Q: The target is an RlpA-like double-psi beta-barrel domain-containing protein from an unclassified Streptomyces: MHHGKATFYTDAGTGACGKPLDAATQRIVAVAQKWWTTANPNRDPLCHTKVRVTYRGRSITVPVRDKCWGCAPNAIDLGAPAFAKLGNPAQGVLKGVKWKFVR

The starting nanobody, numbered sequentially along its chain, is: QVQLVESGGGLVQAGGSLRLSCAASGAISSIKIMTWFRQAPGKEREFVAAVAIGTGVTTYLPSVKGRFTISRDNAKNTVYLQMSSLKPEDTAVYYCGGTLSRHYIDESSMRYWGQGTQVTVSS

In silico complex, binder last:
Amino acid sequence: MHHGKATFYTDAGTGACGKPLDAATQRIVAVAQKWWTTANPNRDPLCHTKVRVTYRGRSITVPVRDKCWGCAPNAIDLGAPAFAKLGNPAQGVLKGVKWKFVR
Amino acid sequence: QVQLVESGGGLVQAGGSLRLSCAASGAISSIKIMTWFRQAPGKEREFVAAVAIGTGVTTYLPSVKGRFTISRDNAKNTVYLQMSSLKPEDTAVYYCGGTLSRHYIDESSMRYWGQGTQVTVSS
Repeated sequence: MHHGKATFYTDAGTGACGKPLDAATQRIVAVAQKWWTTANPNRDPLCHTKVRVTYRGRSITVPVRDKCWGCAPNAIDLGAPAFAKLGNPAQGVLKGVKWKFVR
Repeated sequence: QVQLVESGGGLVQAGGSLRLSCAASGAISSIKIMTWFRQAPGKEREFVAAVAIGTGVTTYLPSVKGRFTISRDNAKNTVYLQMSSLKPEDTAVYYCGGTLSRHYIDESSMRYWGQGTQVTVSS
């Protein structure tokens, strides 16, 4: 179980897992670079992994689809629809989220 | 708009040190990551180092890790590249880059570029 902050993003393009993504419309997550084990992330085991995120009694599970070079180790960056399930987008940042890798 | 201006390049003997500076001005609050790239004659521009403005996370080209240090002076809106133990293969034009993305540090993700500063390492 990890404790950190959650932010959101809305980028579209080819993600770290080599597939098209649109963070403005998809429930996905980017995790910090420390968790990735391969130089070419397209084949990284994380691309078949999900993250369960809990904030203030609300929980969602979303697939890892992207790598965040600029994130602190325990921070996560959620696709906008995923963030909106946990908190008000106007906050921009959810402090005190709990999360873990699952499956 | 953001303007990036590099300085600090020059001629140095192998084994020597230089510190490059990248001063940012304009709408700089939108910049999430600052980078250094370099380009030797006849070669493609290659990533050297990055620093995330909000978190301070850094990443380096493996061949320069341990020899180069990227840092930021928040008060001056300036990013530095301290280069030590310089080798002739470090000879290149060094470019400062800036991106609005938290996620991507590749060349095509840079929104802003400086004009470059020449570093020449003689044997």

A: All structures and binding outcomes here are predictions from modelled complexes, not measurements.

Q: Is Y104F+I105N harmful or helpful?

A: Harmful, the predictions suggest. In the binder's CDR3, Tyr104 hydrogen-bonds to target Asp66, and Ile105 rests against target Trp69. Phenylalanine lacks the hydroxyl and asparagine is a polar partner for an aromatic ring, so either could be responsible. The variant has no reliable modelled position.

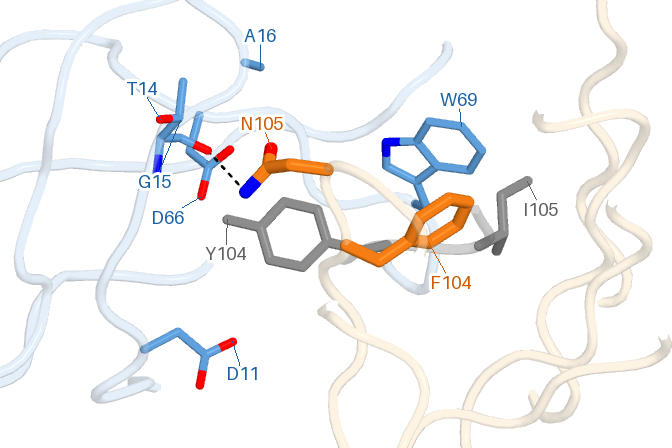
Y104F+I105N near target Asp66 and Trp69, with old side chains in gray, new ones in orange and target residues in blue. Here and below, any dashes link polar atoms that lie close in one sampled model; the text counts only contacts that most of the models share.

Q: Is the R102S variant worse at binding than the parent sequence, the best design so far?

A: No, it is predicted to be about equivalent, and the parent stays. Serine gives up this CDR3 arginine's salt bridge to target Asp77 and hydrogen bond to the target's Phe8 backbone, but keeps the backbone-to-backbone bond with target Gly70. Binder Ile33, Ala50 and Val57 gain packing against target Trp69, which may compensate.

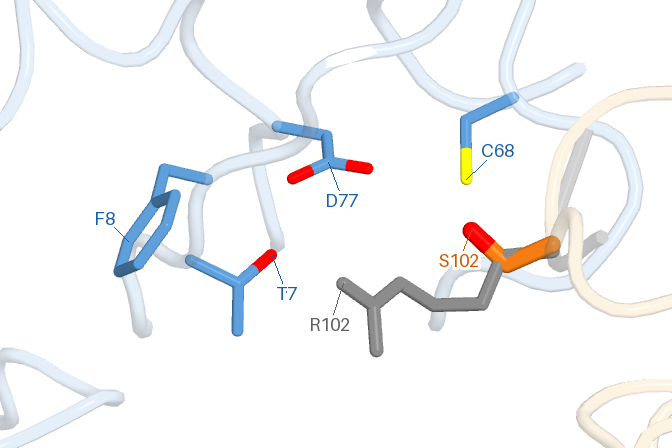
R102S beside target Phe8 and Asp77.

Q: Weaker or stronger: the binder with T59Y?

A: Weaker, by prediction. Thr59 in CDR2 hydrogen-bonds to target Gln33 and lies against target Trp69. Tyrosine may be too large here, though no dependable complex emerges to show it.

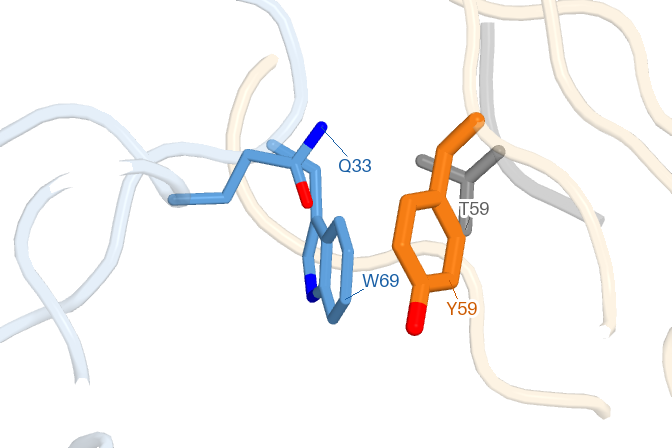
T59Y beside target Gln33 and Trp69.

Q: Would A52L+H103I make a stronger or a weaker candidate?

A: Weaker, the modelling suggests, with its placement uncertain. Ala52 in CDR2 sits against target Gly70. His103 in CDR3 nestles against target Tyr9 and Cys68 and hydrogen-bonds to target Asp66 and Asp77, which isoleucine's side chain cannot do. This step cannot separate the replacements.

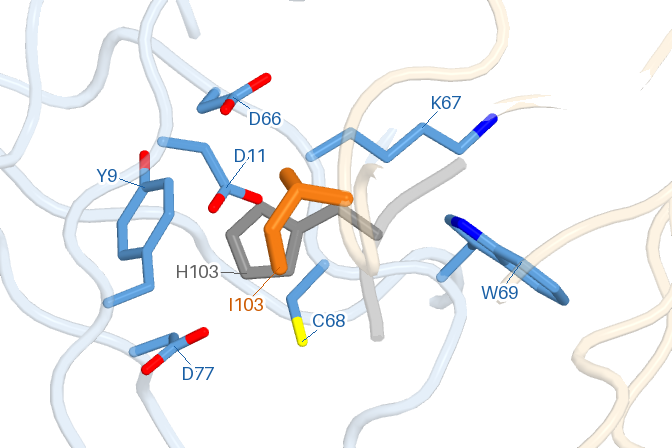
H103I among target Tyr9, Asp66, Cys68 and Asp77.

Q: Characterise the binding outcome of T58I.

A: Greatly improved predicted binding, so this becomes the parent sequence. In CDR2, Thr58 only grazes target Gln33, and Ile58 only grazes target Trp69. Around it, binder Thr59 loses its bond to Gln33, while binder Ile33, Ala50 and Ala52 settle against Trp69. The benefit may be indirect, through a better hydrophobic seat for that ring, although R102S brings similar shifts with no net gain.

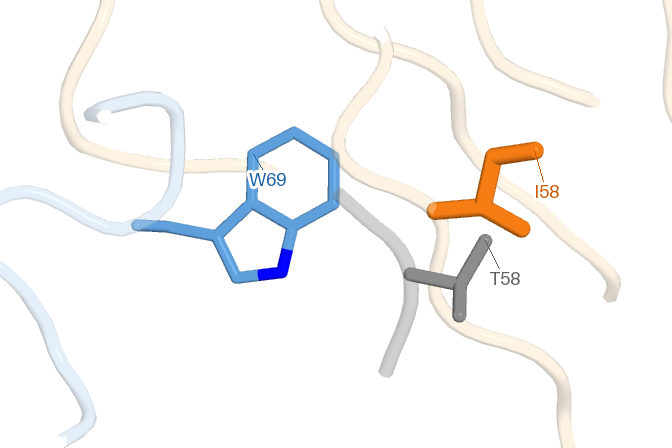
T58I near target Trp69.

Q: Does H103Q disrupt association with the target?

A: Yes, severely, in the prediction. Glutamine keeps a hydrogen bond to target Asp77 but loses histidine's bonds to target Asp66 and the target's Trp69 backbone. New contacts nearby do not make up for it. The histidine ring probably matters because it can fill this site while bonding to both aspartates.

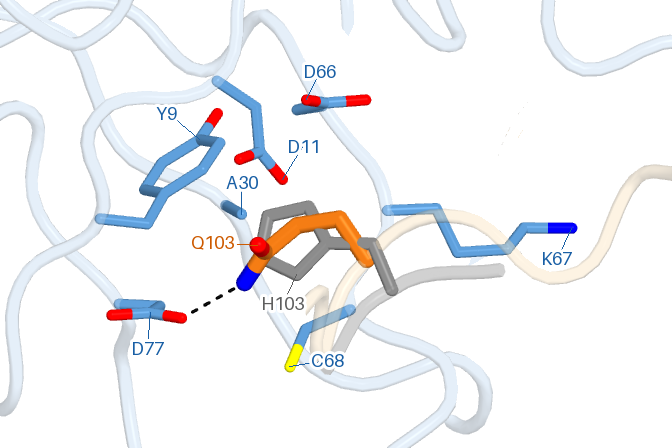
H103Q among target Tyr9, Ala30, Asp66 and Asp77.

Q: Is T55D+I58L harmful or helpful?

A: Very harmful, according to the predictions. In CDR2, Asp55 trades threonine's hydrogen bond to the target's Gly70 backbone for a salt bridge with target Lys5 and a bond to the target's Ala72 backbone. Leu58 makes no lasting contact, and binder Ala52 leaves target Trp69. Either replacement may be at fault, but a new salt bridge does not guarantee a gain.

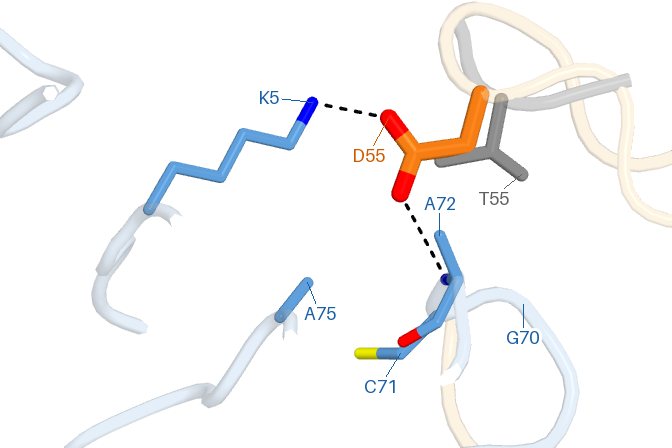
T55D near target Lys5, Gly70 and Ala72.

Q: Is the I33W variant worse at binding than the parent sequence?

A: Yes, it is predicted to be much worse. Ile33 in CDR1 lies against target Trp69, and the variant cannot be placed with confidence. A second bulky ring may crowd the space that the target's tryptophan needs.

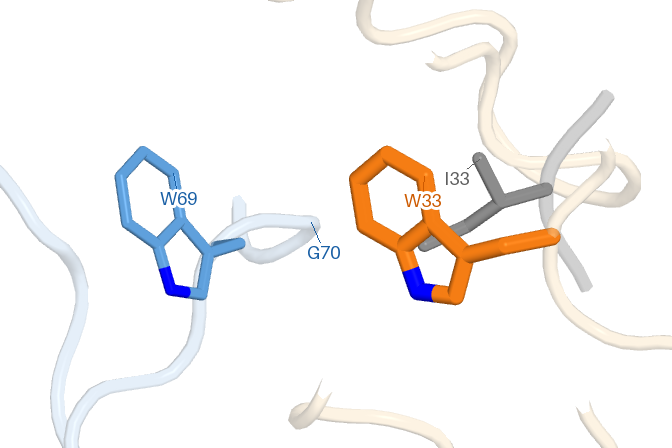
I33W beside target Trp69 and Gly70.

Q: Weaker or stronger: the binder with I33F+Y104K?

A: Weaker, as modelled. Phe33 touches target Trp69 and Gly70, but binder Ala50, Ala52 and Val57 all lose hold of Trp69, again suggesting crowding. Lys104 bonds to the target's Thr14 backbone, abandoning tyrosine's partner, target Asp66. Both replacements could contribute.

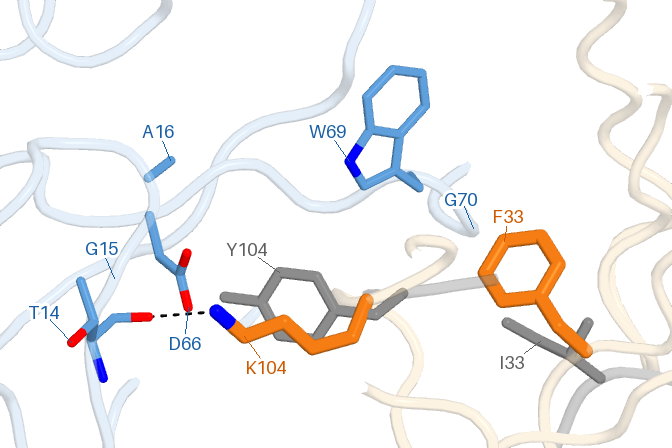
I33F+Y104K near target Thr14, Asp66, Trp69 and Gly70.

Q: Would S101Y+Y104W make a stronger or a weaker candidate?

A: Far weaker, it is predicted, with no trustworthy binding arrangement. Ser101 in CDR3 just brushes target Asp11, and binder Tyr104 bonds to target Asp66. Both side chains grow and the hydroxyl at 104 disappears, so bulk or the missing bond could explain it.

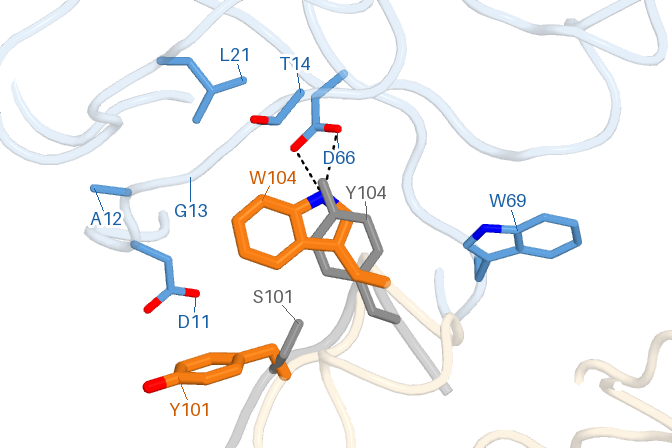
S101Y+Y104W near target Asp11 and Asp66.

Q: Characterise the binding outcome of R102Y.

A: Impaired predicted binding. Tyrosine makes backbone bonds with target Trp69 and Gly70 but gives up arginine's contacts with target Thr7, Phe8 and Asp77. Serine also loses the salt bridge, without evident cost in the earlier parent, so charge alone is an incomplete explanation. The rigid ring may fit poorly, or arginine may matter more in this parent.

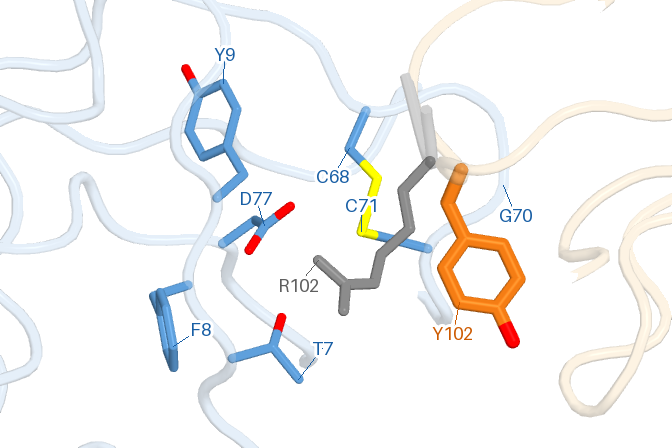
R102Y near target Thr7, Phe8, Gly70 and Asp77.

Q: Does H103K disrupt association with the target?

A: Yes, the predicted disruption is severe, and no convincing complex forms. Lysine might seem suited to target Asp66 and Asp77, but a flexible chain ending in a single charged group probably cannot reproduce histidine's shape and bonding geometry.

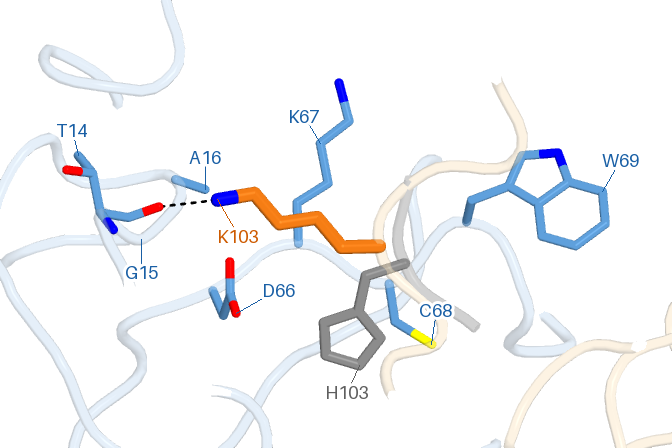
H103K near target Asp66, Cys68 and Trp69.

Q: Is A52L on its own harmful or helpful?

A: Very harmful, the modelling suggests. Like alanine, leucine touches target Trp69 and Gly70, but binder Thr55 loses its bond to the Gly70 backbone and binder Arg102 loses its bond to the target's Phe8 backbone. The larger side chain probably pushes its neighbours out of position.

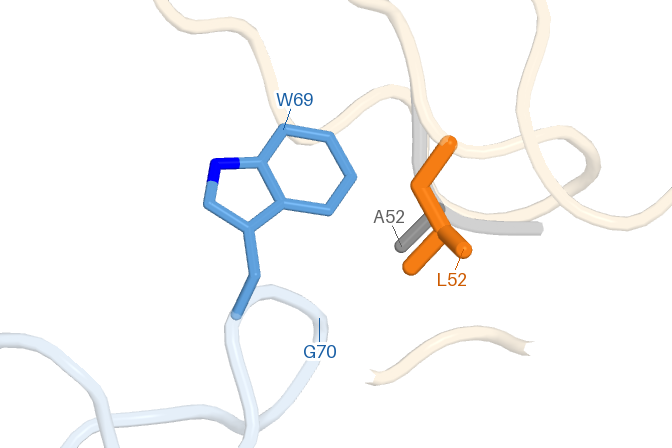
A52L against target Trp69 and Gly70.

Q: Is the T55L variant worse at binding than the parent sequence?

A: Yes, it is expected to be worse. Leucine has no hydroxyl to offer the target's Gly70 backbone and only skims target Gly70, Cys71 and Ala72. The aspartate variant loses the same hydrogen bond, which suggests that it is worth keeping.

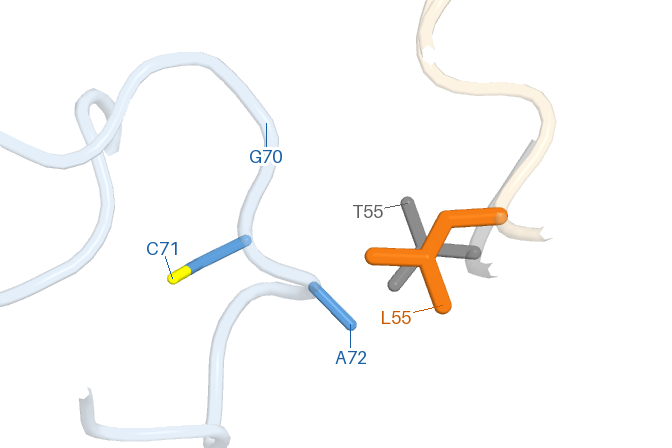
T55L beside target Gly70, Cys71 and Ala72.

Q: Weaker or stronger: the binder with V57I+T99S?

A: Stronger, by prediction, and both replacements enter the parent sequence. In CDR2, Val57 packs only against target Trp69, whereas isoleucine, one carbon larger, also reaches target Gly70 and Cys71. Position 99 in CDR3 has no persistent target contact before or after. Binder Ser101 also gains a hydrogen bond to target Asp11.

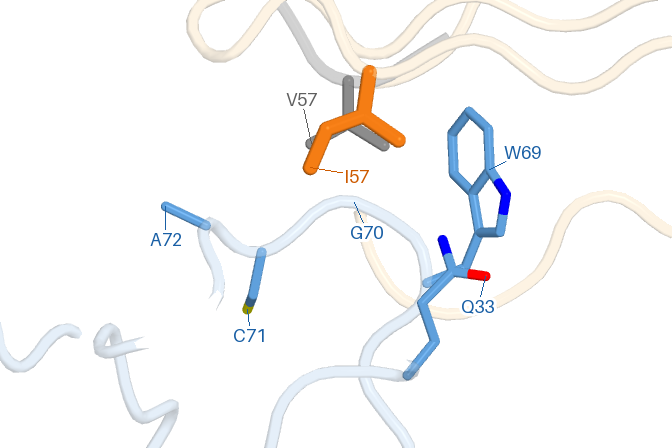
V57I beside target Trp69, Gly70 and Cys71.

Q: Would I57V make a stronger or a weaker candidate?

A: Much weaker, the predictions indicate. Valine keeps target Trp69 but no longer reaches target Gly70 and Cys71. Because binder Ser99 remains, this step isolates position 57 and points to isoleucine's extra reach as the source of the preceding gain.

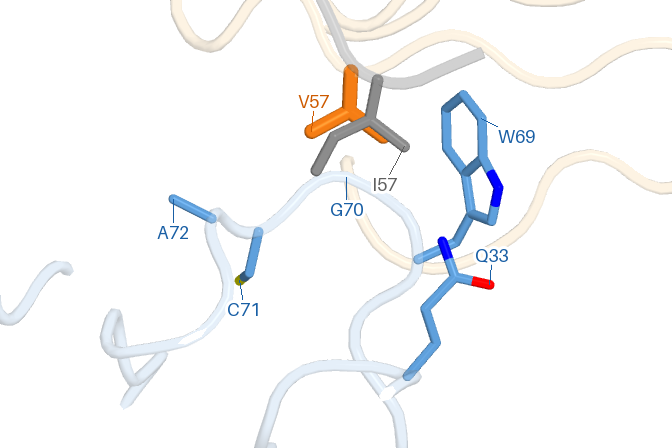
I57V beside target Trp69, Gly70 and Cys71.

Q: Characterise the binding outcome of I105R.

A: Badly impaired predicted binding, with no reliable placement. Binder Ile105 gives target Trp69 a compact nonpolar surface. Arginine can stack on tryptophan, but it is probably too long and polar for this spot, consistent with the earlier asparagine variant.

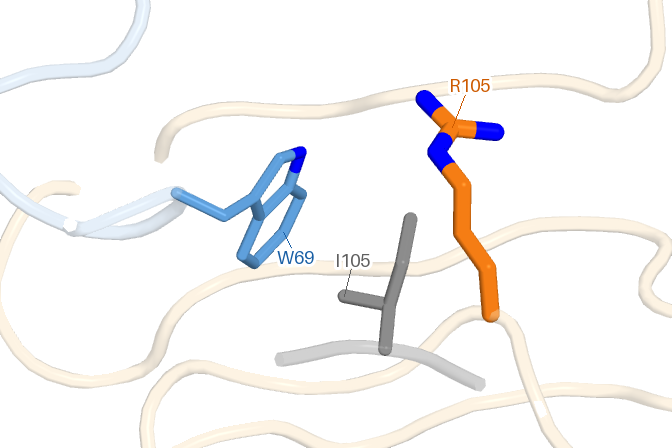
I105R near target Trp69, with the variant laid onto the earlier design's pose.

Q: Does I58D+H103M disrupt association with the target?

A: Yes, association is predicted to suffer. Asp58, like isoleucine, hardly meets target Trp69. Met103 fills histidine's site and keeps the backbone bond to Trp69, but forms no hydrogen bonds with target Asp66 or Asp77. Binder Thr55 and Ser101 lose their hydrogen bonds too. Packing alone may be insufficient at 103, though the replacement at 58 could share the blame.

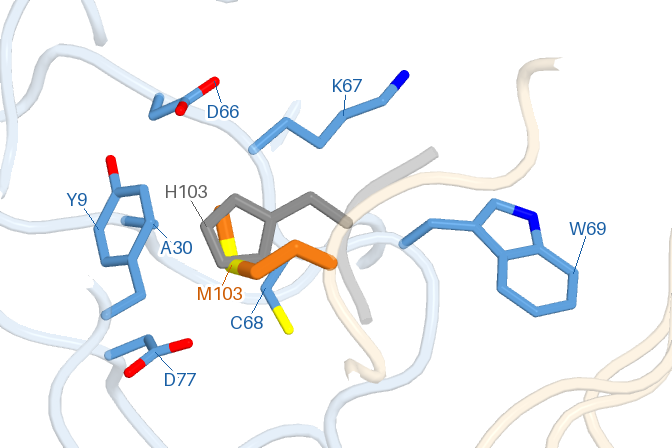
H103M among target Tyr9, Asp66, Trp69 and Asp77.

Q: Is G54E harmful or helpful?

A: Helpful, according to the predictions, and it is kept. Neither glycine nor glutamate at this CDR2 position makes a lasting target contact, so the contacts do not explain the gain.

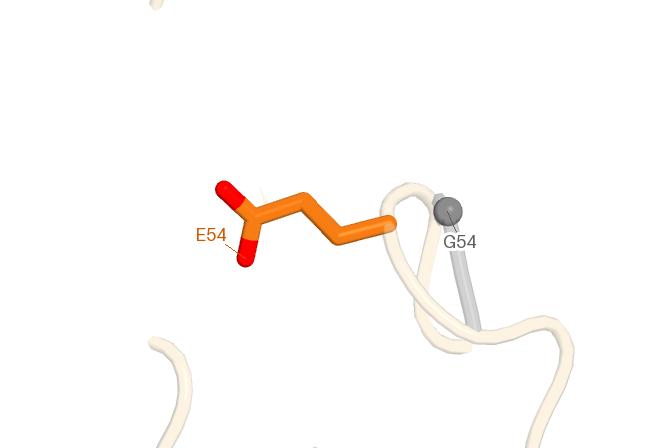
G54E, with no target residue close enough to be drawn.

Q: Which design is best overall?

A: The one carrying G54E+V57I+T58I+T99S, predicted to bind far better than the start through a confidently modelled interface: QVQLVESGGGLVQAGGSLRLSCAASGAISSIKIMTWFRQAPGKEREFVAAVAIETGIITYLPSVKGRFTISRDNAKNTVYLQMSSLKPEDTAVYYCGGSLSRHYIDESSMRYWGQGTQVTVSS

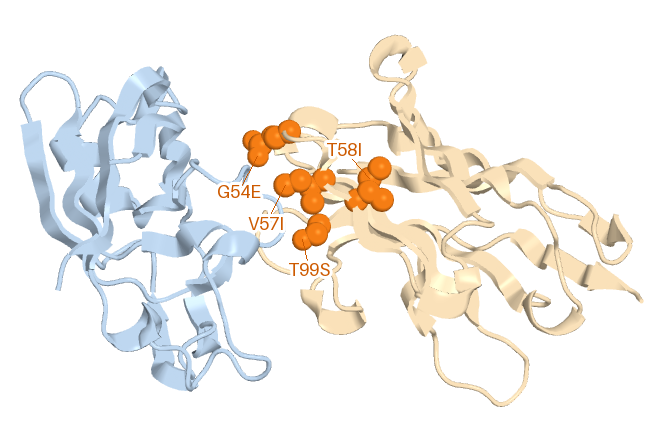
The whole final complex, with the target pale blue, the binder pale orange and side chains that differ from the start as orange spheres.

Q: What does this target want from a binder?

A: The predictions favor a close, largely nonpolar fit around target Trp69, supplied by binder Ile33, Ala50, Ala52, Ile57, Thr59 and Ile105. Position 52 should stay small, while isoleucine at 57 extends the packing toward target Cys71. Ile58 and Glu54 are favored despite little or no direct contact.

They also favor precise polar partners: binder His103 for target Asp66 and Asp77, binder Tyr104 for Asp66, and binder Thr55 for the target's Gly70 backbone. Binder Arg102 pairs with Asp77, although serine is tolerated there in the starting design.

They disfavor aromatic bulk at binder positions 33, 59 and 102, leucine at 52 or 55, arginine at 105, and every tested substitute for His103.